# Fitting an antibody to a bacterial MCM OB domain-containing protein

The site on this bacterial MCM OB domain-containing protein mixes oily side chains with charges of both signs. A binder has to cover the nonpolar surface while giving any charge it buries a partner to replace the lost water.

Target sequence: MKRPSPEKLREWQSRARLKNAIVPFFFEVFPTKVLIICGECRREFQRNLIPRVDEPTFICPEESCRARNWVPVRFDFK

Starting antibody Fv: VH: QVQLQESGPGLVKPSQTLSLTCSFSGFSSTIEQYWDGWIRQPSGKGLEWLAYITSRGYPSYNPSLKSRLTISKDTSKNQVSLKITSVTAADTAVYFCAREIPYQPTYWGQGTLVTVSS VL: DIQMTQSTSSLSASVGDRVTITCRASQRIINLLAWYQQKPGKAVKLLIYYASTLQSGVPSRFSGSGSGTDYTLTISSLQQEDFATYFCQQYKSLRLTFGQGTKLEIK

Computed backbone of the complex, before any changes:
């Protein structure tokens, strides 16, 4: 996972906002999954990457949170 | 230049409520996600996390102290406050405020000593 | 909660020595680990975050390494000003936890 500069983080947050989402506190990409630490409640969770979907959004599984986490990645299965 | 500044009473008597305030300055006005919180250190001892509050106002507390802690924020003043009720000598410590921002290190204040004594 | 353990509470060394300080987490923390320096009566000073990233303004003799549960702070050539206590901290969980500290003393 590549860590953004403060300027890049602001850009990510603007793009996430357009999708009614937030940027994760942390994420790490694996071959078929992404590990996410929720950008609101910091709950750790994993989700399957969605074929042909760039910049996916995942809902935090914590009932009292449910924040939408926009992940700034491009899906590139070859 | 970012700054976090703690403000506290210095001396508090046992059984009273300890109140602390942290003022934040120098951070970009466009940050939307952050966690503000408190960490304390008794003299000669380790660091102990107390509480945080998210930029949306969601608090979380150290379970061992939860019943005595209240964290709150005043967004208009760019401040975060901590109250600890029913203090004893065990609450004597240096109190630090901190801010976490995604993908950045934790920012720390300089600390303020609070002594609980008769 | 994630426990952080520094097995060595104090360490004696001389100026110019290479010093290593270790820290173990009770579960994987995916490199969300910081190292701090603290001198008596002073605020904590961040040295390393994300396990190996040097904080701005920190001398290059400090370095961090490790992954999973085992992490190391290294001082490659100890200086007079480096005698202090060193703490590790995990920040994977919002319930931040710290190692007990390792006091680095002059030999």
């Amino acid at each position: 996972m590549k860590r953004p500069s403060p300027e890049k983080l602001r850009e990510w947050q603007s793009r996430a906002r357009l999708k009614n989402a937030i940027v994760p506190f942390f994420f790490e990409v694996f071959p078929t999954k992404v590990l996410i630490i929720c950008g609101e409640c910091r709950r750790e969770f994993q989700r399957n990457l969605i074929p042909r979907v760039d910049e996916p959004t995942f809902i935090c599984p914590e009932e009292s949170c449910r924040a939408r986490n926009w992940v700034p990645v491009r899906f590139d299965f070859k | 230049q970012v700054q976090l500044q703690e403000s506290g009473p210095g001396l508090v008597k046992p059984s009273q409520t300890l109140s602390l305030t942290c003022s934040f300055s120098g951070f970009s006005s466009t940050i939307e996600q952050y966690w503000d919180g408190w960490i304390r250190q008794p003299s000669g001892k380790g660091l102990e996390w107390l509480a945080y509050i998210t930029s949306r106002g969601y608090p979380s507390y150290n379970p061992s102290l939860k019943s005595r802690l209240t964290i709150s924020k005043d967004t208009s003043k760019n401040q975060v406050s901590l109250k600890i009720t029913s203090v004893t000598a065990a609450d004597t410590a240096v109190y630090f405020c901190a801010r976490e921002i995604p993908y950045q290190p934790t920012y720390w204040g300089q600390g303020t000593l609070v002594t609980v004594s008769s | 909660d994630i426990q952080m353990t520094q097995s060595t509470s104090s360490l004696s060394a001389s100026v110019g020595d290479r010093v290593t300080i270790t820290c173990r987490a009770s579960q994987r923390i995916i490199n969300l680990l910081a190292w701090y320096q603290q001198k008596p009566g002073k605020a904590v000073k961040l040295l390393i975050y994300y396990a190996s990233t040097l904080q701005s303004g920190v001398p290059s003799r400090f370095s961090g390494s490790g992954s999973g549960t085992d992490y190391t702070l290294t001082i490659s050539s100890l200086q007079q000003e480096d005698f202090a206590t060193y703490f590790c901290q995990q920040y994977k969980s919002l319930r931040l936890t710290f190692g007990q500290g390792t006091k680095l003393e002059i030999k």

All structures and outcomes here are computed, not measured, and each binding change reflects how a structure prediction model rates that variant's interface. HC and LC mark the antibody's heavy and light chains, and numbering runs sequentially along each chain shown.

1. HC E100->Y puts an aromatic ring in CDR-H3, replacing a glutamate that forms a salt bridge with target R42. The result is a large predicted loss, and the starting Fv remains the working design. The model cannot place this variant reliably, so its contacts are unknown. Losing the charge pair and adding bulk are both plausible causes.

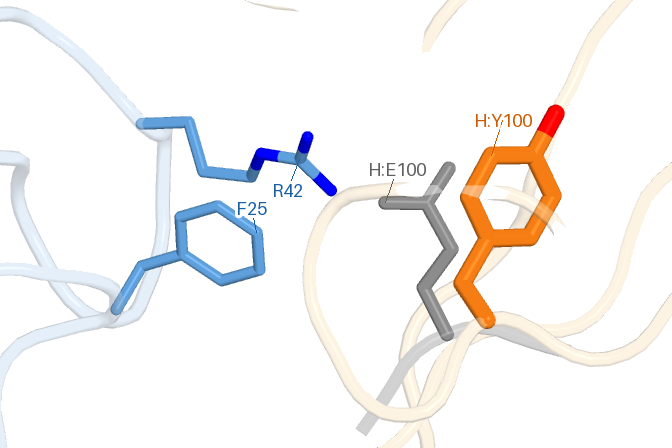
HC E100->Y is overlaid on the earlier design's pose, with the old side chain in gray, the new one in orange, and target F25 and R42 in blue. Throughout, dashed lines are the polar contacts of just the one model drawn; the text goes by what most predictions agree on, which may be fewer bonds.

2. HC T54->S removes a methyl group from a CDR-H2 threonine that rests against target E40 and hydrogen-bonds to it. Predicted binding is stronger, and the mutation joins the working design. Serine keeps the hydrogen bond, while LC R28 gains a salt bridge to target E44 and LC L94 reaches target C41. The hydroxyl seems to be the useful part, and dropping the methyl may let the Fv settle more comfortably.

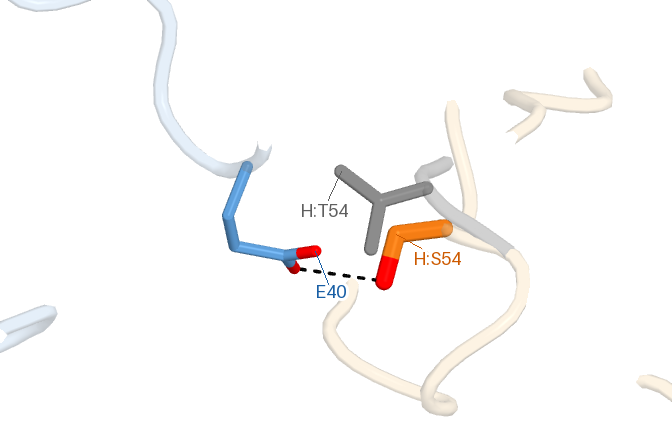
HC T54->S is shown beside target E40.

3. HC E32->Q neutralizes a CDR-H1 glutamate that pairs with target R17. The prediction is about the same, so glutamate stays. Glutamine gives up the salt bridge and lies against target Q13. Either that contact compensates, or this charge pair contributes little.

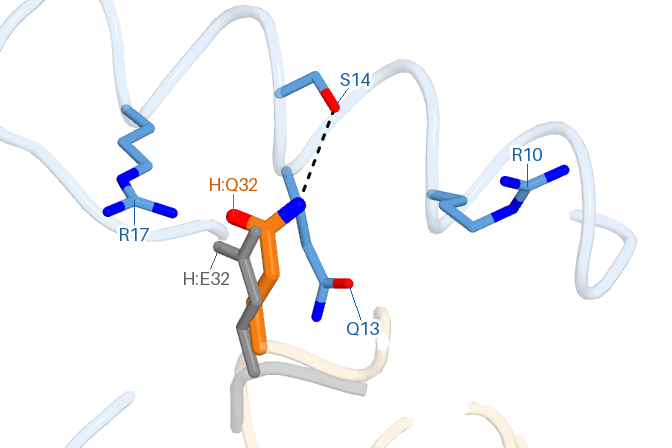
HC E32->Q is shown with target R10, Q13, S14 and R17.

4. HC Q104->G removes a CDR-H3 side chain that only grazes target L9. The mutation is expected to enhance affinity and is carried forward. Glycine makes no lasting target contact, but its neighbors shift: HC R56 gains contact with target I22 and E40, and HC Y58 also meets E40. Meanwhile, HC Q33, W35 and P102 give up some contacts. The benefit is probably indirect, perhaps because glycine allows the loop a different shape.

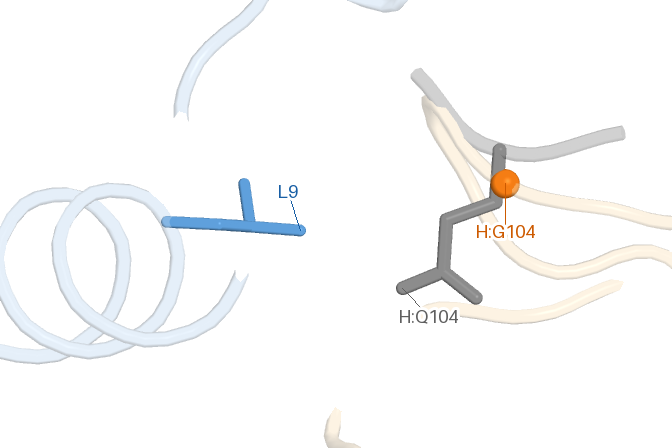
HC Q104->G is shown near target L9.

5. HC E100->D shortens the acid paired with target R42 by one carbon. The variant comes out behind in the prediction and is set aside. Aspartate still makes the salt bridge, but surrounding contacts rearrange, with LC L32 moving from target F25 to F26 and LC K92 leaving target I37. Together with the tyrosine result, this suggests that the position needs both a negative charge and glutamate's reach.

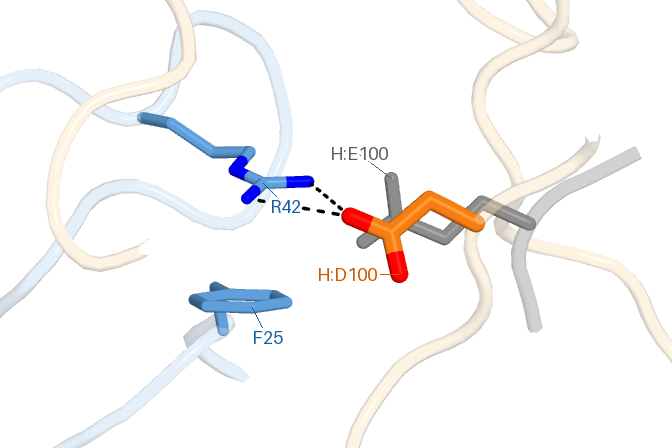
HC E100->D is shown with target F25 and R42.

6. LC K92->E reverses the charge of a CDR-L3 lysine that lies along target I37 and forms a salt bridge with target E44. Predicted binding is far weaker, so lysine stays. The new carboxylate sits close to that of E44, which likely turns an attraction into a repulsion.

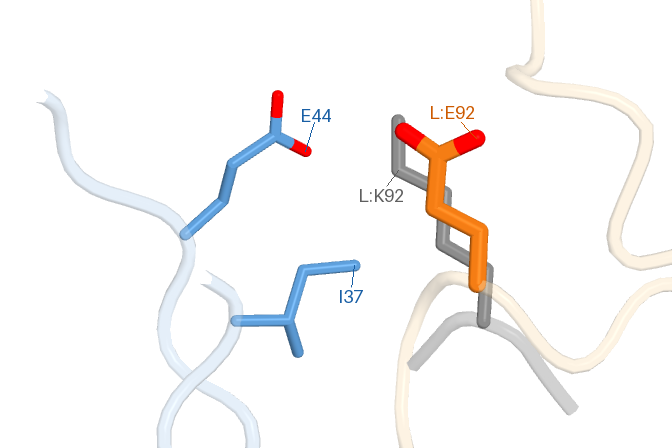
LC K92->E is shown with target I37 and E44.

7. HC P102->L replaces a CDR-H3 proline that now only brushes target L9 and Q13. This is a predicted gain, and leucine enters the working design. It nestles against target V23 and F25, and its branched hydrocarbon probably fills this nonpolar patch better than proline's compact ring. Nearby, HC Y103 gains contact with V23 but loses a hydrogen bond to the F25 backbone, and HC Q33 trades contact with target I22 for a hydrogen bond to target Q13.

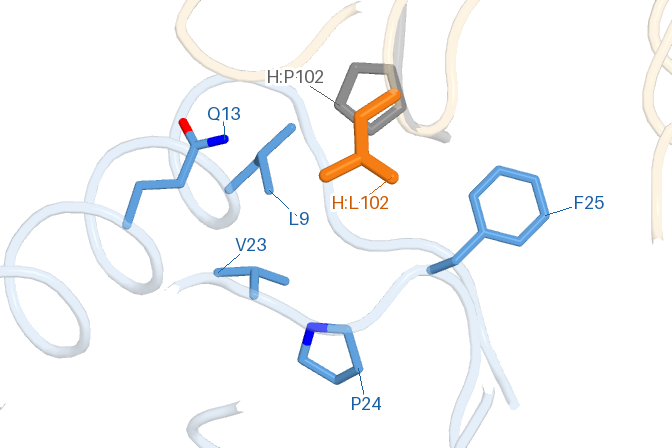
HC P102->L is shown among target L9, Q13, V23, P24 and F25.

8. LC Y50->N puts a small amide in place of a CDR-L2 ring that leans on target R3. Predicted binding is essentially unchanged, and tyrosine is retained. Asparagine still touches R3 and adds a hydrogen bond to it, while LC T53 loses its own bond to that arginine. The exchange may simply cancel out.

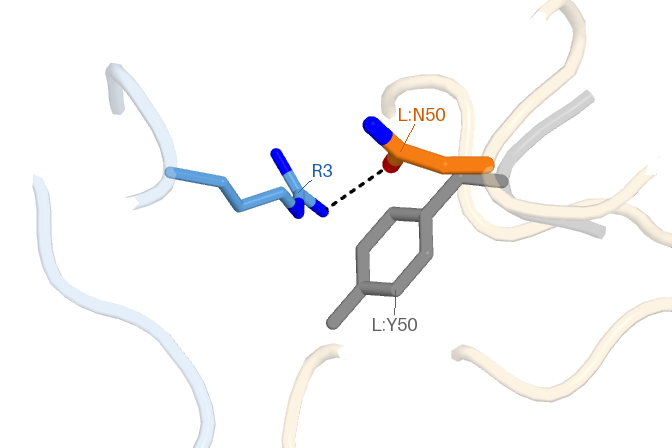
LC Y50->N is shown beside target R3.

9. LC L96->W enlarges a CDR-L3 residue that has only glancing contact with target R42. The variant comes out level in the prediction and is not adopted. Tryptophan hardly engages R42 either, so the added bulk appears to find no useful target surface.

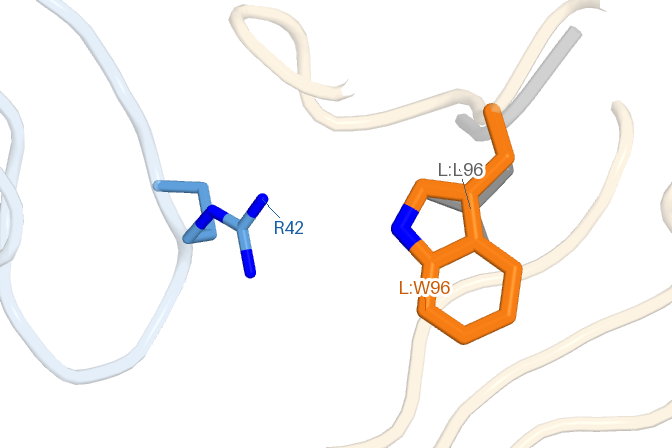
LC L96->W is shown near target R42.

10. LC Y91->N changes a CDR-L3 tyrosine that touches target F25 and hydrogen-bonds through its own backbone to target R42. The mutation is expected to hurt, and tyrosine stays. Asparagine still reaches F25, but the bond to R42 disappears, as do the contacts of HC L102 with target V23 and HC Y103 with target M1. The new side chain may shift the backbone enough to disturb the fit of both chains.

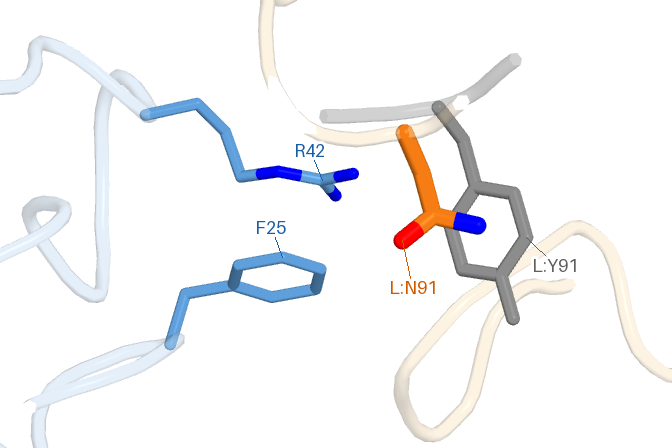
LC Y91->N is shown with target F25 and R42.

11. HC Y58->H shrinks a CDR-H2 ring that covers target E40, C41, S64 and C65 and hydrogen-bonds to S64. Expected affinity holds steady, leaving the working design as it is. Histidine keeps the E40 contact and bonds to the S64 backbone, while HC W35 also settles against E40. Covering the cysteines from here seems dispensable.

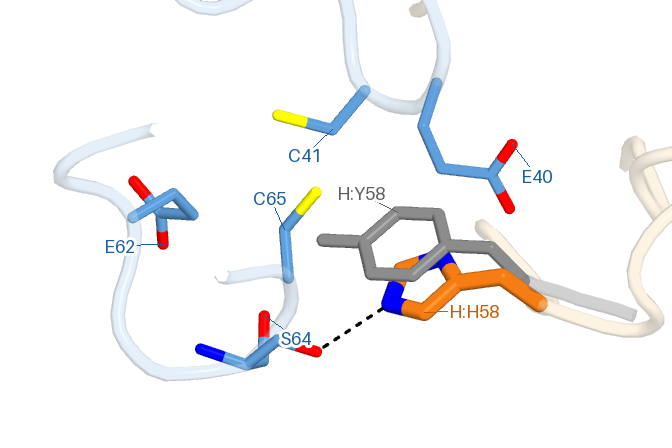
HC Y58->H is shown with target E40, C41, E62, S64 and C65.

12. LC L94->R brings a positive charge to a CDR-L3 position lying against target C41 and R42. There is no clear predicted gain or loss, so leucine remains. Arginine preserves both contacts, reaches target R43 and forms a salt bridge with target E62, while LC K92 leaves target I37. The cost of ordering and partly dehydrating a long, charged side chain may offset the new interactions.

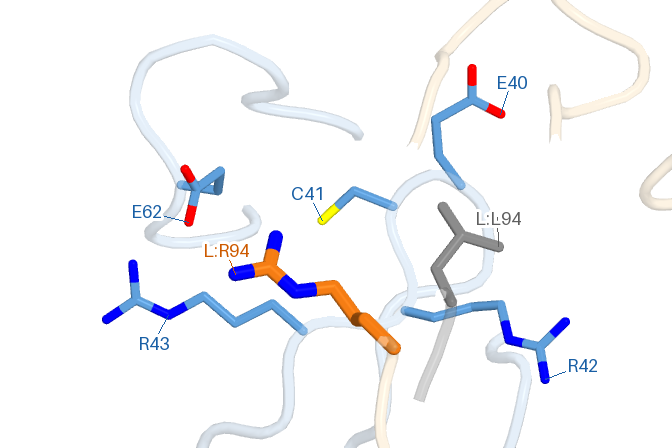
LC L94->R is shown with target C41, R42, R43 and E62.

13. LC Y50->F removes the hydroxyl from the ring beside target R3. The prediction hardly moves, and the mutation is left out. Phenylalanine rests against R3 just as tyrosine does. Since asparagine is also tolerated, neither the hydroxyl nor the ring appears essential.

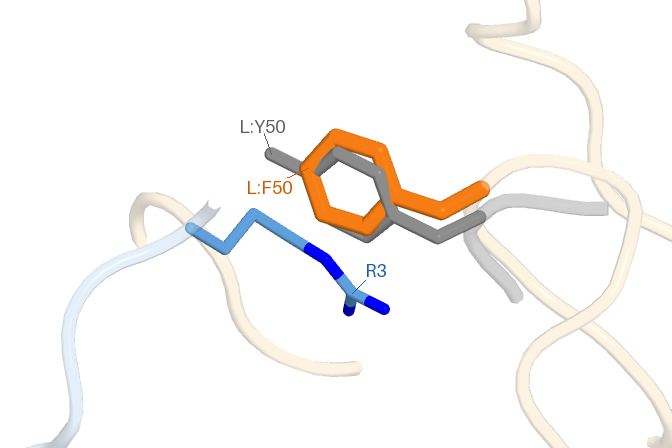
LC Y50->F is shown beside target R3.

14. LC Y91->E places an acid at the position that contacts target F25 and makes a backbone hydrogen bond to target R42. Predicted binding is comparable, and the working design keeps tyrosine. Glutamate loses the F25 contact but preserves the bond, the reverse of asparagine. This suggests that the backbone link matters more than touching F25, though a negative charge near R42 could also compensate.

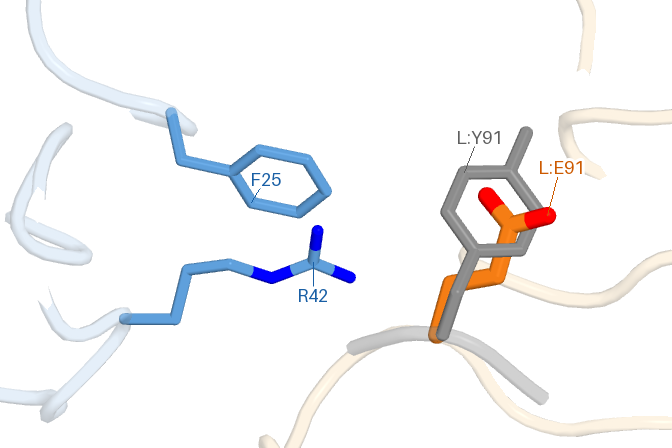
LC Y91->E is shown with target F25 and R42.

15. LC L94->F swaps the leucine against target C41 and R42 for an aromatic residue. The expected effect is neutral, and leucine stays. Phenylalanine touches target R42 and R43, and HC Y52 gains a hydrogen bond to R42, but LC L32 and K92 lose nonpolar contacts. As with arginine, the position seems able to accept a different side chain without net benefit.

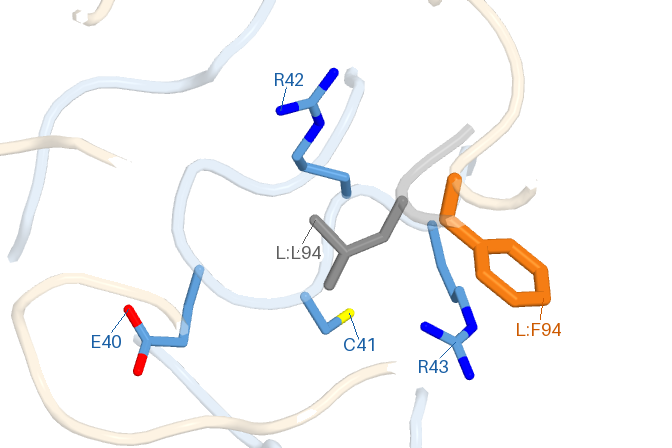
LC L94->F is shown with target E40, C41, R42 and R43.

16. LC L32->F introduces a ring where a CDR-L1 leucine meets target F25. The variant roughly ties with the working design in the prediction and is not carried forward. Phenylalanine spans target F25 and F26, and the contacts do not explain why the wider coverage adds nothing.

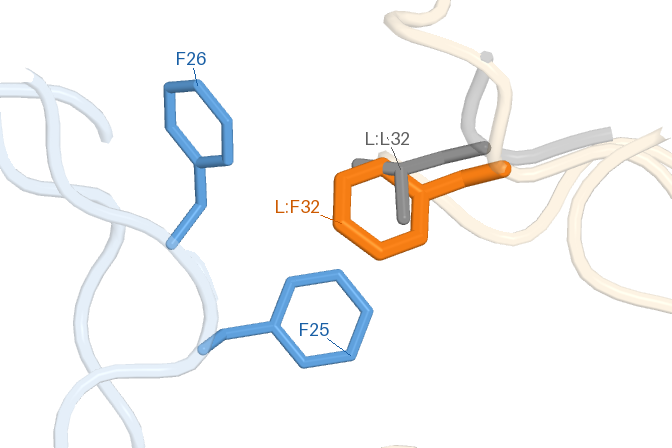
LC L32->F is shown with target F25 and F26.

The best design overall combines HC T54->S, HC Q104->G and HC P102->L. Its predicted binding is far stronger than that of the starting Fv, and its interface is modelled with confidence.

Final design: VH: QVQLQESGPGLVKPSQTLSLTCSFSGFSSTIEQYWDGWIRQPSGKGLEWLAYISSRGYPSYNPSLKSRLTISKDTSKNQVSLKITSVTAADTAVYFCAREILYGPTYWGQGTLVTVSS VL: DIQMTQSTSSLSASVGDRVTITCRASQRIINLLAWYQQKPGKAVKLLIYYASTLQSGVPSRFSGSGSGTDYTLTISSLQQEDFATYFCQQYKSLRLTFGQGTKLEIK

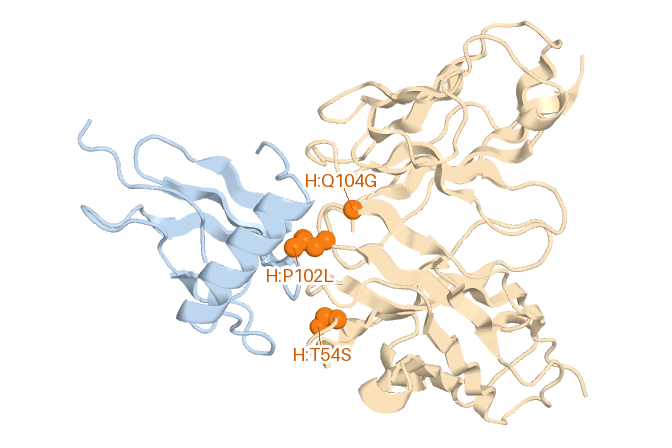
The final complex is shown with the target in pale blue, the binder in pale orange, and the side chains that differ from the start as orange spheres.

The predictions favor a binder that matches the charges of target R42 and E44, with glutamate at HC 100 and lysine at LC 92. They also favor leucine at HC 102 over target V23 and F25, a small hydroxyl side chain at HC 54 facing target E40, and glycine at HC 104. LC 91 appears to need a residue that preserves its backbone bond to R42, as tyrosine and glutamate do. HC W35 and Y103 supply broad aromatic contact in the model, although no round tests them.

The changes to avoid, by these predictions, are a shorter acid or an aromatic ring at HC 100, a negative charge at LC 92, and asparagine at LC 91. HC 32 and 58 and LC 32, 50, 94 and 96 tolerate the substitutions tried, but extra bulk or contacts there bring no clear predicted gain.